Biochemist: The target is a carrier domain-containing protein from Actinomycetes, possibly just one domain of it: MQSETQSMIENVARKNLARVLESDVAPGDLDLDTDLAGDYGLTSLNKVVFLMSACDEAGVSLASFTEPDVAGMTTLREVTEALTRHAGEVA

The starting design is an antibody Fv: VH: QVQLVQSGAEVKKPGASVKVSCKAFGYTFTDSAIHWVRQAPGQGLEWVGWIIIRIGYTNYAQKFQGRVTMTRDTSISTAYMELSRLRSDDTAVYYCARDEVNIDSMDIWGQGTMVTVSS VL: DIQMTQSPSSVSASVGDRVTIACRASESVGSDLNWYQQRPGKAPQLLIYAASNLHSGVPSRFSGSGSGTDFTLTINSLQPEDFATYYCQQSYSLSPTFGGGTKLEIK

Predicted complex (target, then binder):
Amino acid sequence: MQSETQSMIENVARKNLARVLESDVAPGDLDLDTDLAGDYGLTSLNKVVFLMSACDEAGVSLASFTEPDVAGMTTLREVTEALTRHAGEVA
Amino acid sequence: QVQLVQSGAEVKKPGASVKVSCKAFGYTFTDSAIHWVRQAPGQGLEWVGWIIIRIGYTNYAQKFQGRVTMTRDTSISTAYMELSRLRSDDTAVYYCARDEVNIDSMDIWGQGTMVTVSS
Amino acid sequence: DIQMTQSPSSVSASVGDRVTIACRASESVGSDLNWYQQRPGKAPQLLIYAASNLHSGVPSRFSGSGSGTDFTLTINSLQPEDFATYYCQQSYSLSPTFGGGTKLEIK
């Protein structure tokens, strides 16, 4: 399912990360495999802000994720894959 | 000037609840999280929980799960912590502290609220 | 929860001394480690965030170092106002935790 759904969710994740980072980097230039905390400087609280807004836009409930799940999503790729797994469950 | 001002000292009996307020001044309240940290007499600091002000999302230390509720009212720039089913070992000074979510540190602290639980 | 262990629990020192305080995390916290000063009867105050960055207004005699599990707060040329209790705190996890504190006393 590398489909339109995964592409849409990747774009949602990129856009929401760019907003939270408040950087000049375009969403399309964000690297899927770069470490969110270590390389993009995403704080743990700001990660929750990012995930809440990405979940809202993707139609996924943040309640789908435990604290260990959130801690384990360390890249945009992992976030995209997690959101994609849950995207069909709400709609 | 940036500051957090807390409600006054409380004396409660075991089994009661207490609600402490924390009013923010001098910064954009919705850009922050508020932590609650307590300190029993002669003891160290103990994290109770946080609330992300913009979205209202909370996280509590496991020891307080089911007994603590953190809320905020953005119209008056005020955060609240309510602790229920109080016991004598809840006697402590309760602090609120601002976290600007981009830094993950508690950079501004309230003056503290002494909560005494005694029979 | 990530446990934070501070050592020593107390230290006696004289004005002008160099003092180091250690903080060890039970698992890696990267650089997500903060230091606070608490003077008697006062609220804590932020000294250092992200292991080594001085908070605004903190004198340069304070410095922090370390990453992963082992961190140090150093006070060069101790001043009378530095006699206080110092706490480390990890901000790596969504459930922050504090060290047990180090009380710095005048000799």

How does it sit?

Structural biologist: The structures and binding effects here are all computed predictions, with no experimental measurements behind them. Numbering is sequential along each chain; binder residues carry VH or VL, and the rest belong to the target.

VH Trp50, Ile52, Ile55 and Tyr57, in CDR-H2, cover a hydrophobic, helical patch formed by the target's Leu45, Val48, Val49, Met52 and Leu62. CDR-H3 meets Thr43 through Asn46, with VH Asp104 hydrogen-bonding to Ser44. CDR-L3 reaches Ser44, Val48, Glu67 and Val70.

Biochemist: The first round puts arginine in place of VL Pro96, which has no stable target contact. Is this variant predicted to be a poorer binder?

Structural biologist: No, a better one, and it becomes the current lead. The arginine hydrogen-bonds to Ser44, and VH Asn59 gains a bond to Glu67. A long hydrogen-bond donor probably reaches a partner that proline cannot use.

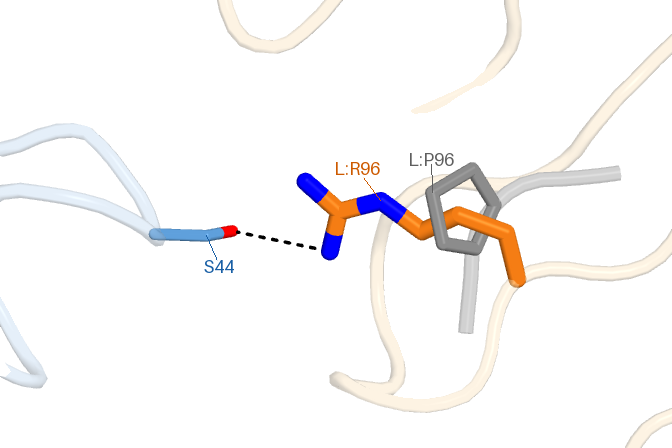
Arginine (orange) in place of VL Pro96 (gray), with target Ser44 (blue). Each close-up shows one of several predicted models, with close polar atoms joined by dashes; the text counts only contacts that most of the models share.

Biochemist: Next come valine in place of VH Ile103, which grazes Thr43, and arginine in place of VL Tyr92, which rests against Ala71. Should the pair enhance or reduce affinity?

Structural biologist: It is expected to enhance it, so both join the current lead. Valine still grazes Thr43, and arginine finds no steady partner. VH Asp99 and VH Val101 regain contact with Leu45, which may help, but neither mutation can be credited alone.

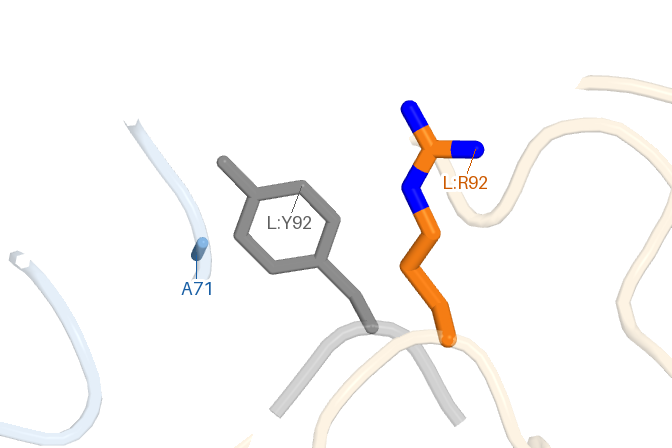
Arginine in place of VL Tyr92, with target Ala71.

Biochemist: VH Asn102 hydrogen-bonds to Asn46. With serine in its place, does the binder hold on more tightly?

Structural biologist: Seemingly not; its predicted grip stays similar, and the current lead stands. Serine only brushes Thr43 and Asn46, suggesting that the bond is dispensable.

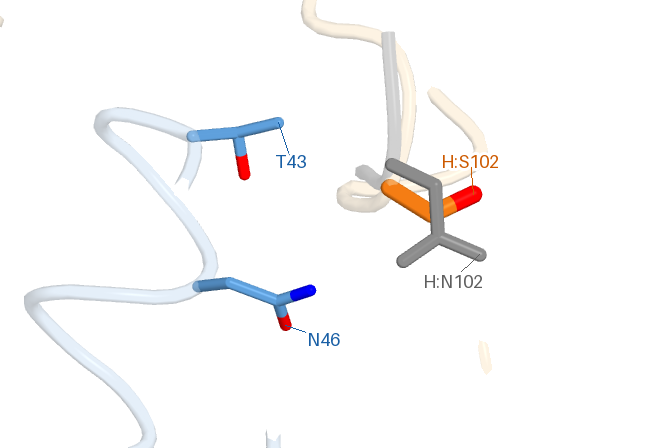
Serine in place of VH Asn102, with target Thr43 and Asn46.

Biochemist: Now take lysine in place of VH Tyr57, which covers Val48, Met52 and Leu62, and isoleucine in place of VH Val101, which contacts Thr43, Leu45 and Asn46. Is binding tighter or looser?

Structural biologist: Neither, in the prediction, so the pair is not kept. Lysine skims the tyrosine's patch, while isoleucine retains its packing and a backbone bond to Thr43. The ring may be expendable, or the mutations may offset each other.

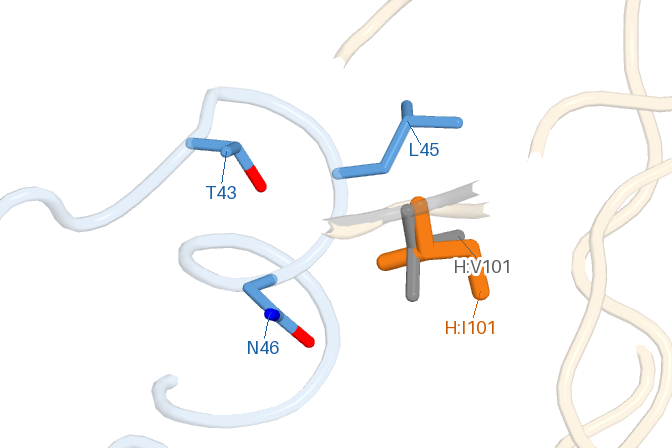
Isoleucine in place of VH Val101, with target Thr43, Leu45 and Asn46.

Biochemist: VL Leu94 nestles against Ser44, Val48 and Glu67. Does phenylalanine in its place make a poorer binder than the current lead?

Structural biologist: Yes, a poorer one by prediction. The ring reaches Val70 but leaves Ser44, and VL Ser95 loses a hydrogen bond to Glu67. Extra bulk probably displaces the loop.

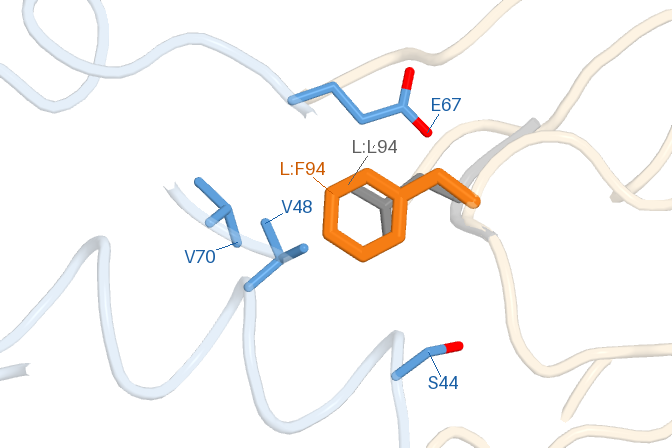
Phenylalanine in place of VL Leu94, with target Ser44, Val48, Glu67 and Val70.

Biochemist: What about leucine in place of VH Val103, beside Thr43, with arginine in place of VL Ser95, which bonds to Glu67 through backbone and side chain? Enhancing or reducing?

Structural biologist: Expected to be strongly reducing. Leucine still grazes Thr43, but arginine loses both bonds to Glu67 despite its complementary charge. Serine's geometry may matter more than charge, though the leucine could share the blame.

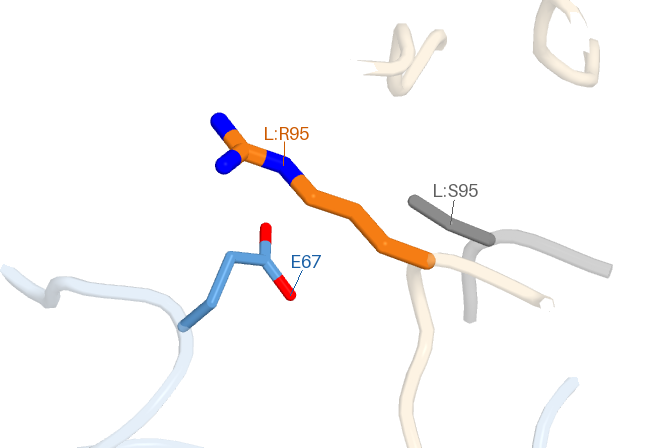
Arginine in place of VL Ser95, with target Glu67.

Biochemist: Suppose glycine goes in place of VH Tyr57, on the hydrophobic patch, and glutamate in place of VH Asp104, which touches Thr43 and bonds to Ser44's backbone and side chain. Does the hold tighten?

Structural biologist: Seemingly not; the predicted grip loosens greatly. No reliable binding arrangement emerges, so contacts cannot explain it. Glutamate may be too long for the Ser44 bonds, and glycine may slacken CDR-H2.

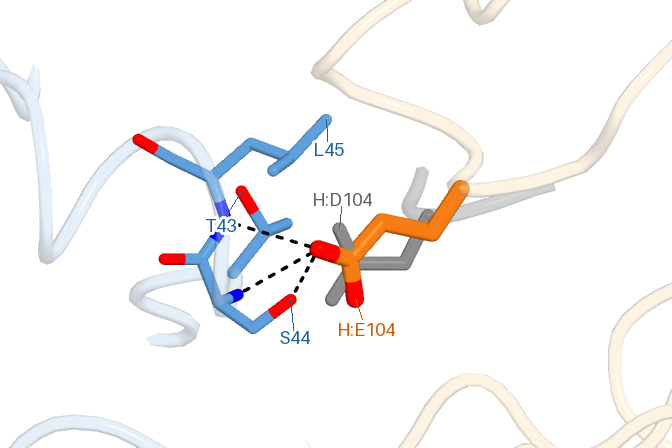
Glutamate in place of VH Asp104, with target Thr43, Ser44 and Leu45.

Biochemist: With isoleucine in place of VH Asn102, the partner of Asn46, does it bind more tightly or more loosely?

Structural biologist: Far more loosely, as modelled. Isoleucine only skirts Val20, Glu22, Thr43 and Asn46, and VH Asp104 loses packing against Ser44. Since serine is tolerated without the hydrogen bond, the likely trouble is a branched hydrophobic group in largely polar surroundings.

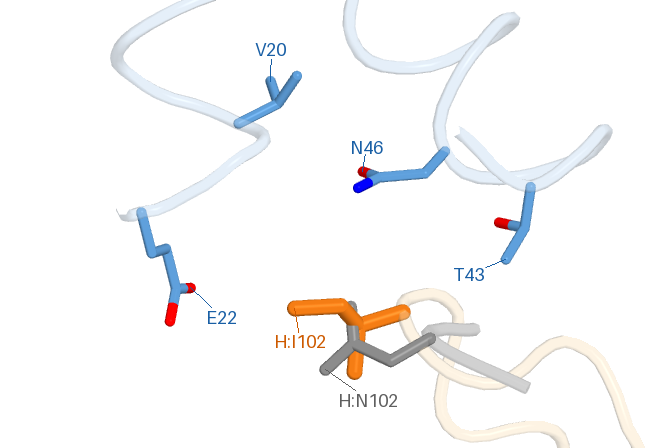
Isoleucine in place of VH Asn102, with target Val20, Glu22, Thr43 and Asn46.

Biochemist: Does glutamine in place of that same VH Asn102 give a poorer binder?

Structural biologist: No, a predicted equivalent, and the current lead stays. Glutamine keeps the bond to Asn46, consistent with a position that accepts polar side chains of several lengths.

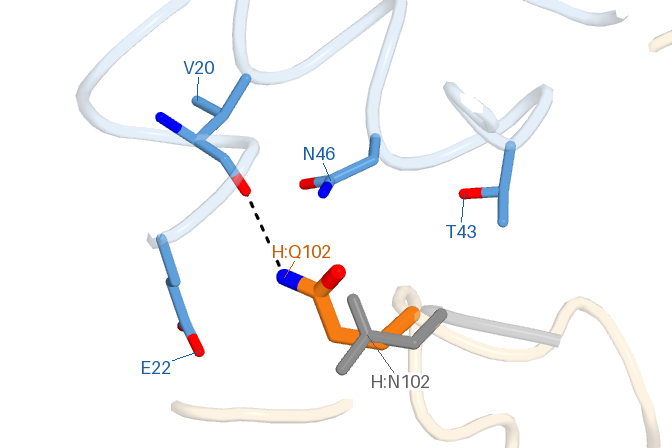
Glutamine in place of VH Asn102, with target Val20, Glu22, Thr43 and Asn46.

Biochemist: This round has lysine in place of VH Asn59, now just brushing Glu67, and asparagine in place of VH Asp104, the partner of Ser44. Is affinity enhanced or reduced?

Structural biologist: It is expected to fall sharply, and the complex is too uncertain to read. Neutral asparagine may accept Ser44's hydrogen bonds less well than a carboxylate, though lysine could also crowd the interface.

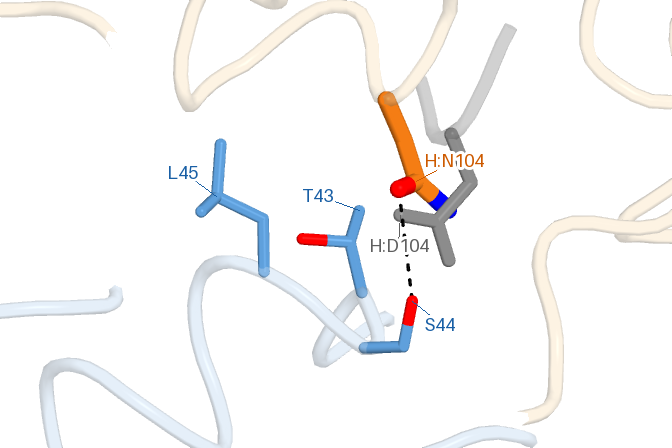
Asparagine in place of VH Asp104, with target Thr43, Ser44 and Leu45.

Biochemist: Consider lysine in place of VL Leu94 and tyrosine in place of VL Ser95, where both old residues bond to Glu67. Is the hold any tighter?

Structural biologist: Seemingly not; the computed grip is much looser, with no trustworthy placement. Plausibly, a charge suits Val48 poorly and a large ring cannot fit where serine does, but these effects are not separated.

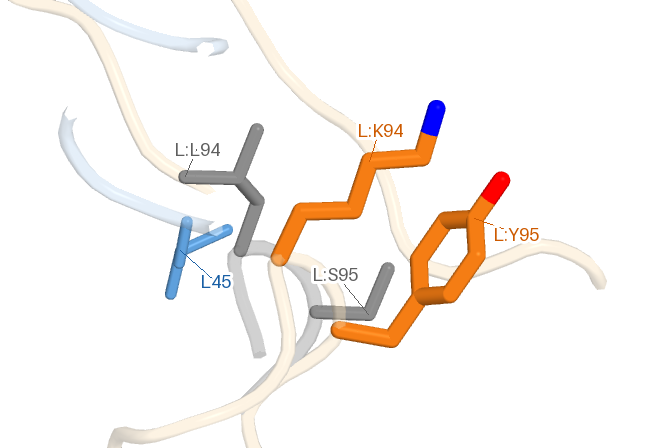
Lysine and tyrosine in place of VL Leu94 and VL Ser95, with target Leu45 and the old binder overlaid on the new pose.

Biochemist: And tryptophan alone in place of VL Leu94, against Ser44, Val48 and Glu67: tighter or looser?

Structural biologist: Looser than the current lead, by prediction. Like phenylalanine, it trades Ser44 for Val70 and costs VL Ser95 a bond to Glu67. Aromatic rings seem too bulky here.

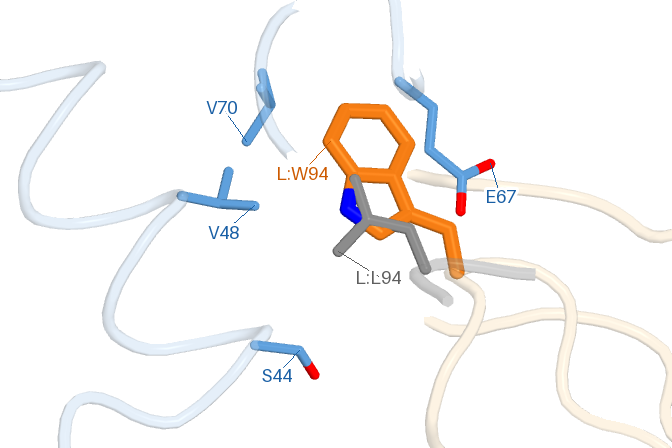
Tryptophan in place of VL Leu94, with target Ser44, Val48, Glu67 and Val70.

Biochemist: Is the binder poorer with alanine in place of VH Tyr57, which spans Val48, Met52 and Leu62?

Structural biologist: No, it is modelled as equivalent, leaving the current lead unchanged. Alanine touches only Met52, so the ring's broader coverage apparently adds little.

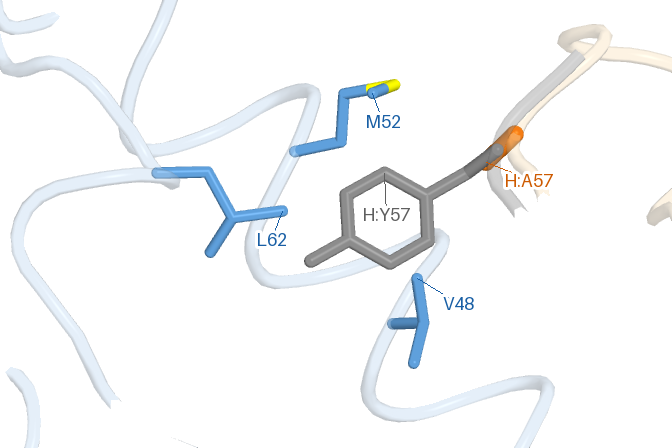
Alanine in place of VH Tyr57, with target Val48, Met52 and Leu62.

Biochemist: VH Ile52 lies against Leu45, Val48 and Val49. Should valine in its place enhance or reduce affinity?

Structural biologist: It is expected to reduce it. Valine keeps Leu45 and Val48 but misses Val49, as VH Ile55 now does too. Removing one carbon probably leaves the hydrophobic patch underfilled.

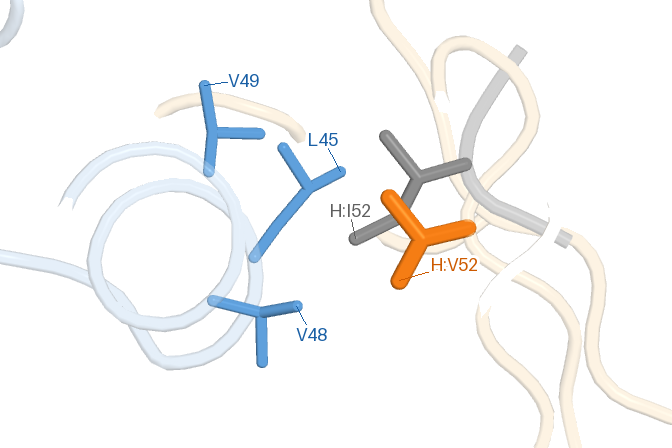
Valine in place of VH Ile52, with target Leu45, Val48 and Val49.

Biochemist: Now serine goes in place of VH Ala33, which grazes Leu45, and lysine in place of VL Leu94, next to Val48. Does this variant hold on more tightly?

Structural biologist: Seemingly not; its predicted grip weakens drastically, and its position on the target is unclear. Both variants carrying this lysine fare badly, which casts suspicion on it without isolating it.

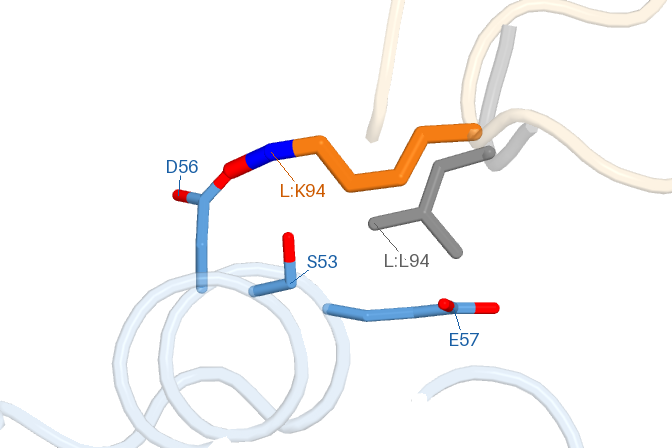
Lysine in place of VL Leu94, with target Ser53, Asp56 and Glu57 and the old binder overlaid on the new pose.

Biochemist: Take asparagine in place of VH Val101, against Leu45 and Asn46, with glutamate in place of VL Arg96, bonded to Ser44. Tighter or looser?

Structural biologist: Far looser, as computed. Asparagine merely brushes Asn46 and glutamate Leu45, and both positions lose their hydrogen bonds. Lost hydrophobic cover and the charge reversal could each contribute.

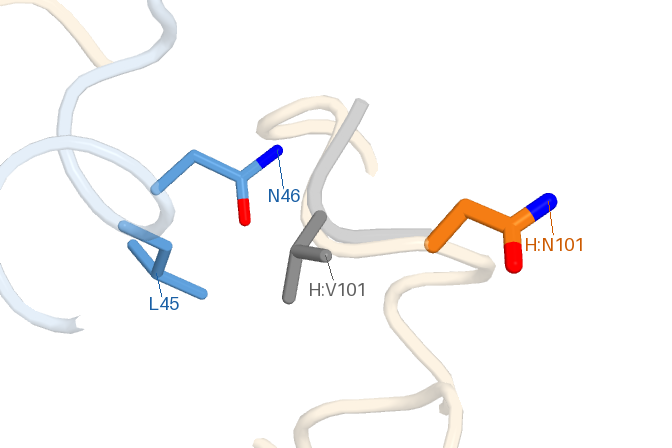
Asparagine in place of VH Val101, with target Leu45 and Asn46.

Biochemist: VL Ser91 hardly reaches Ser44 in the current lead. Does histidine in its place make a poorer binder?

Structural biologist: No, an equivalent one in the prediction, and it is not kept. Histidine also hardly reaches Ser44, which probably explains the indifference.

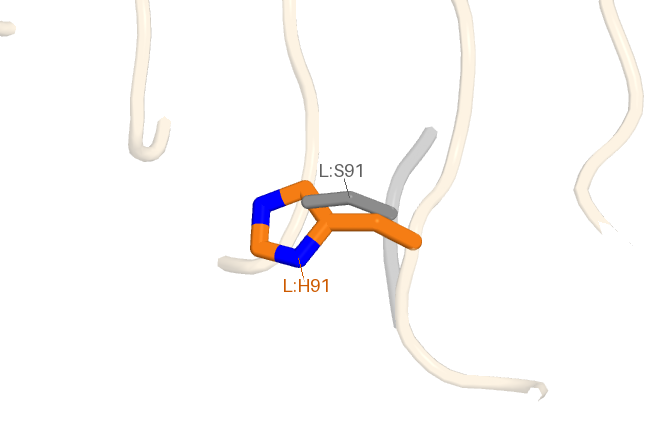
Histidine in place of VL Ser91, with no target residue near enough to draw.

Biochemist: VH Val101 leans on Leu45 and Asn46, with backbone bonds to Thr43 and Asn46. Is leucine in its place enhancing or reducing?

Structural biologist: Expected to be enhancing, and this becomes the current lead. Leucine keeps both backbone bonds and the Leu45 contact, while its packing against Asn46 and VH Asn102's bond there disappear. It may fit Leu45 better, but the contacts alone do not explain the gain.

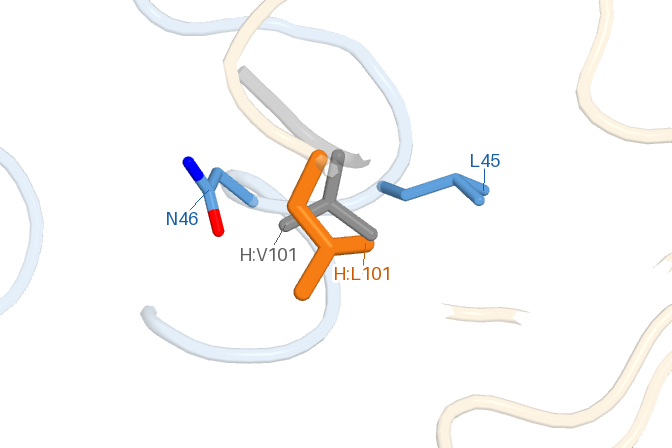
Leucine in place of VH Val101, with target Leu45 and Asn46.

Biochemist: Which design is best overall?

Structural biologist: That one: VH: QVQLVQSGAEVKKPGASVKVSCKAFGYTFTDSAIHWVRQAPGQGLEWVGWIIIRIGYTNYAQKFQGRVTMTRDTSISTAYMELSRLRSDDTAVYYCARDELNVDSMDIWGQGTMVTVSS VL: DIQMTQSPSSVSASVGDRVTIACRASESVGSDLNWYQQRPGKAPQLLIYAASNLHSGVPSRFSGSGSGTDFTLTINSLQPEDFATYYCQQSRSLSRTFGGGTKLEIK

It carries VH Leu101, VH Val103, VL Arg92 and VL Arg96. It is predicted to bind far better than the start, with a confidently modelled interface.

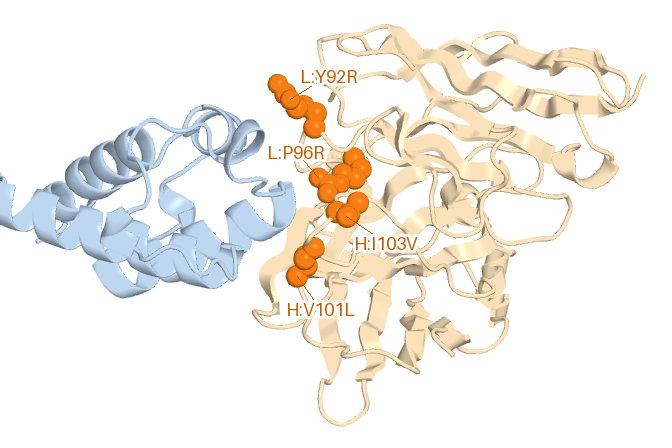
The final complex, with the target pale blue, the binder pale orange and side chains that differ from the start as orange spheres.

Biochemist: So what does this target want from a binder?

Structural biologist: The predictions favor well-fitted aliphatic side chains against Leu45, Val48 and Val49: VH Ile52, VH Leu101 and VL Leu94. Alongside, they favor hydrogen bonds to Ser44 from VL Arg96 and VH Asp104, and to Glu67 from the small VL Ser95, although the evidence for those last two comes from paired mutations. VH Tyr57 and VL Ser91 tolerate some change, and VH Asn102 accepts other polar residues.

They disfavor shortening VH Ile52, aromatic rings in place of VL Leu94 and isoleucine in place of VH Asn102. Less certainly, they argue against lysine in place of VL Leu94, enlarging VL Ser95, reversing the charge of VL Arg96, or even conservative changes to VH Asp104.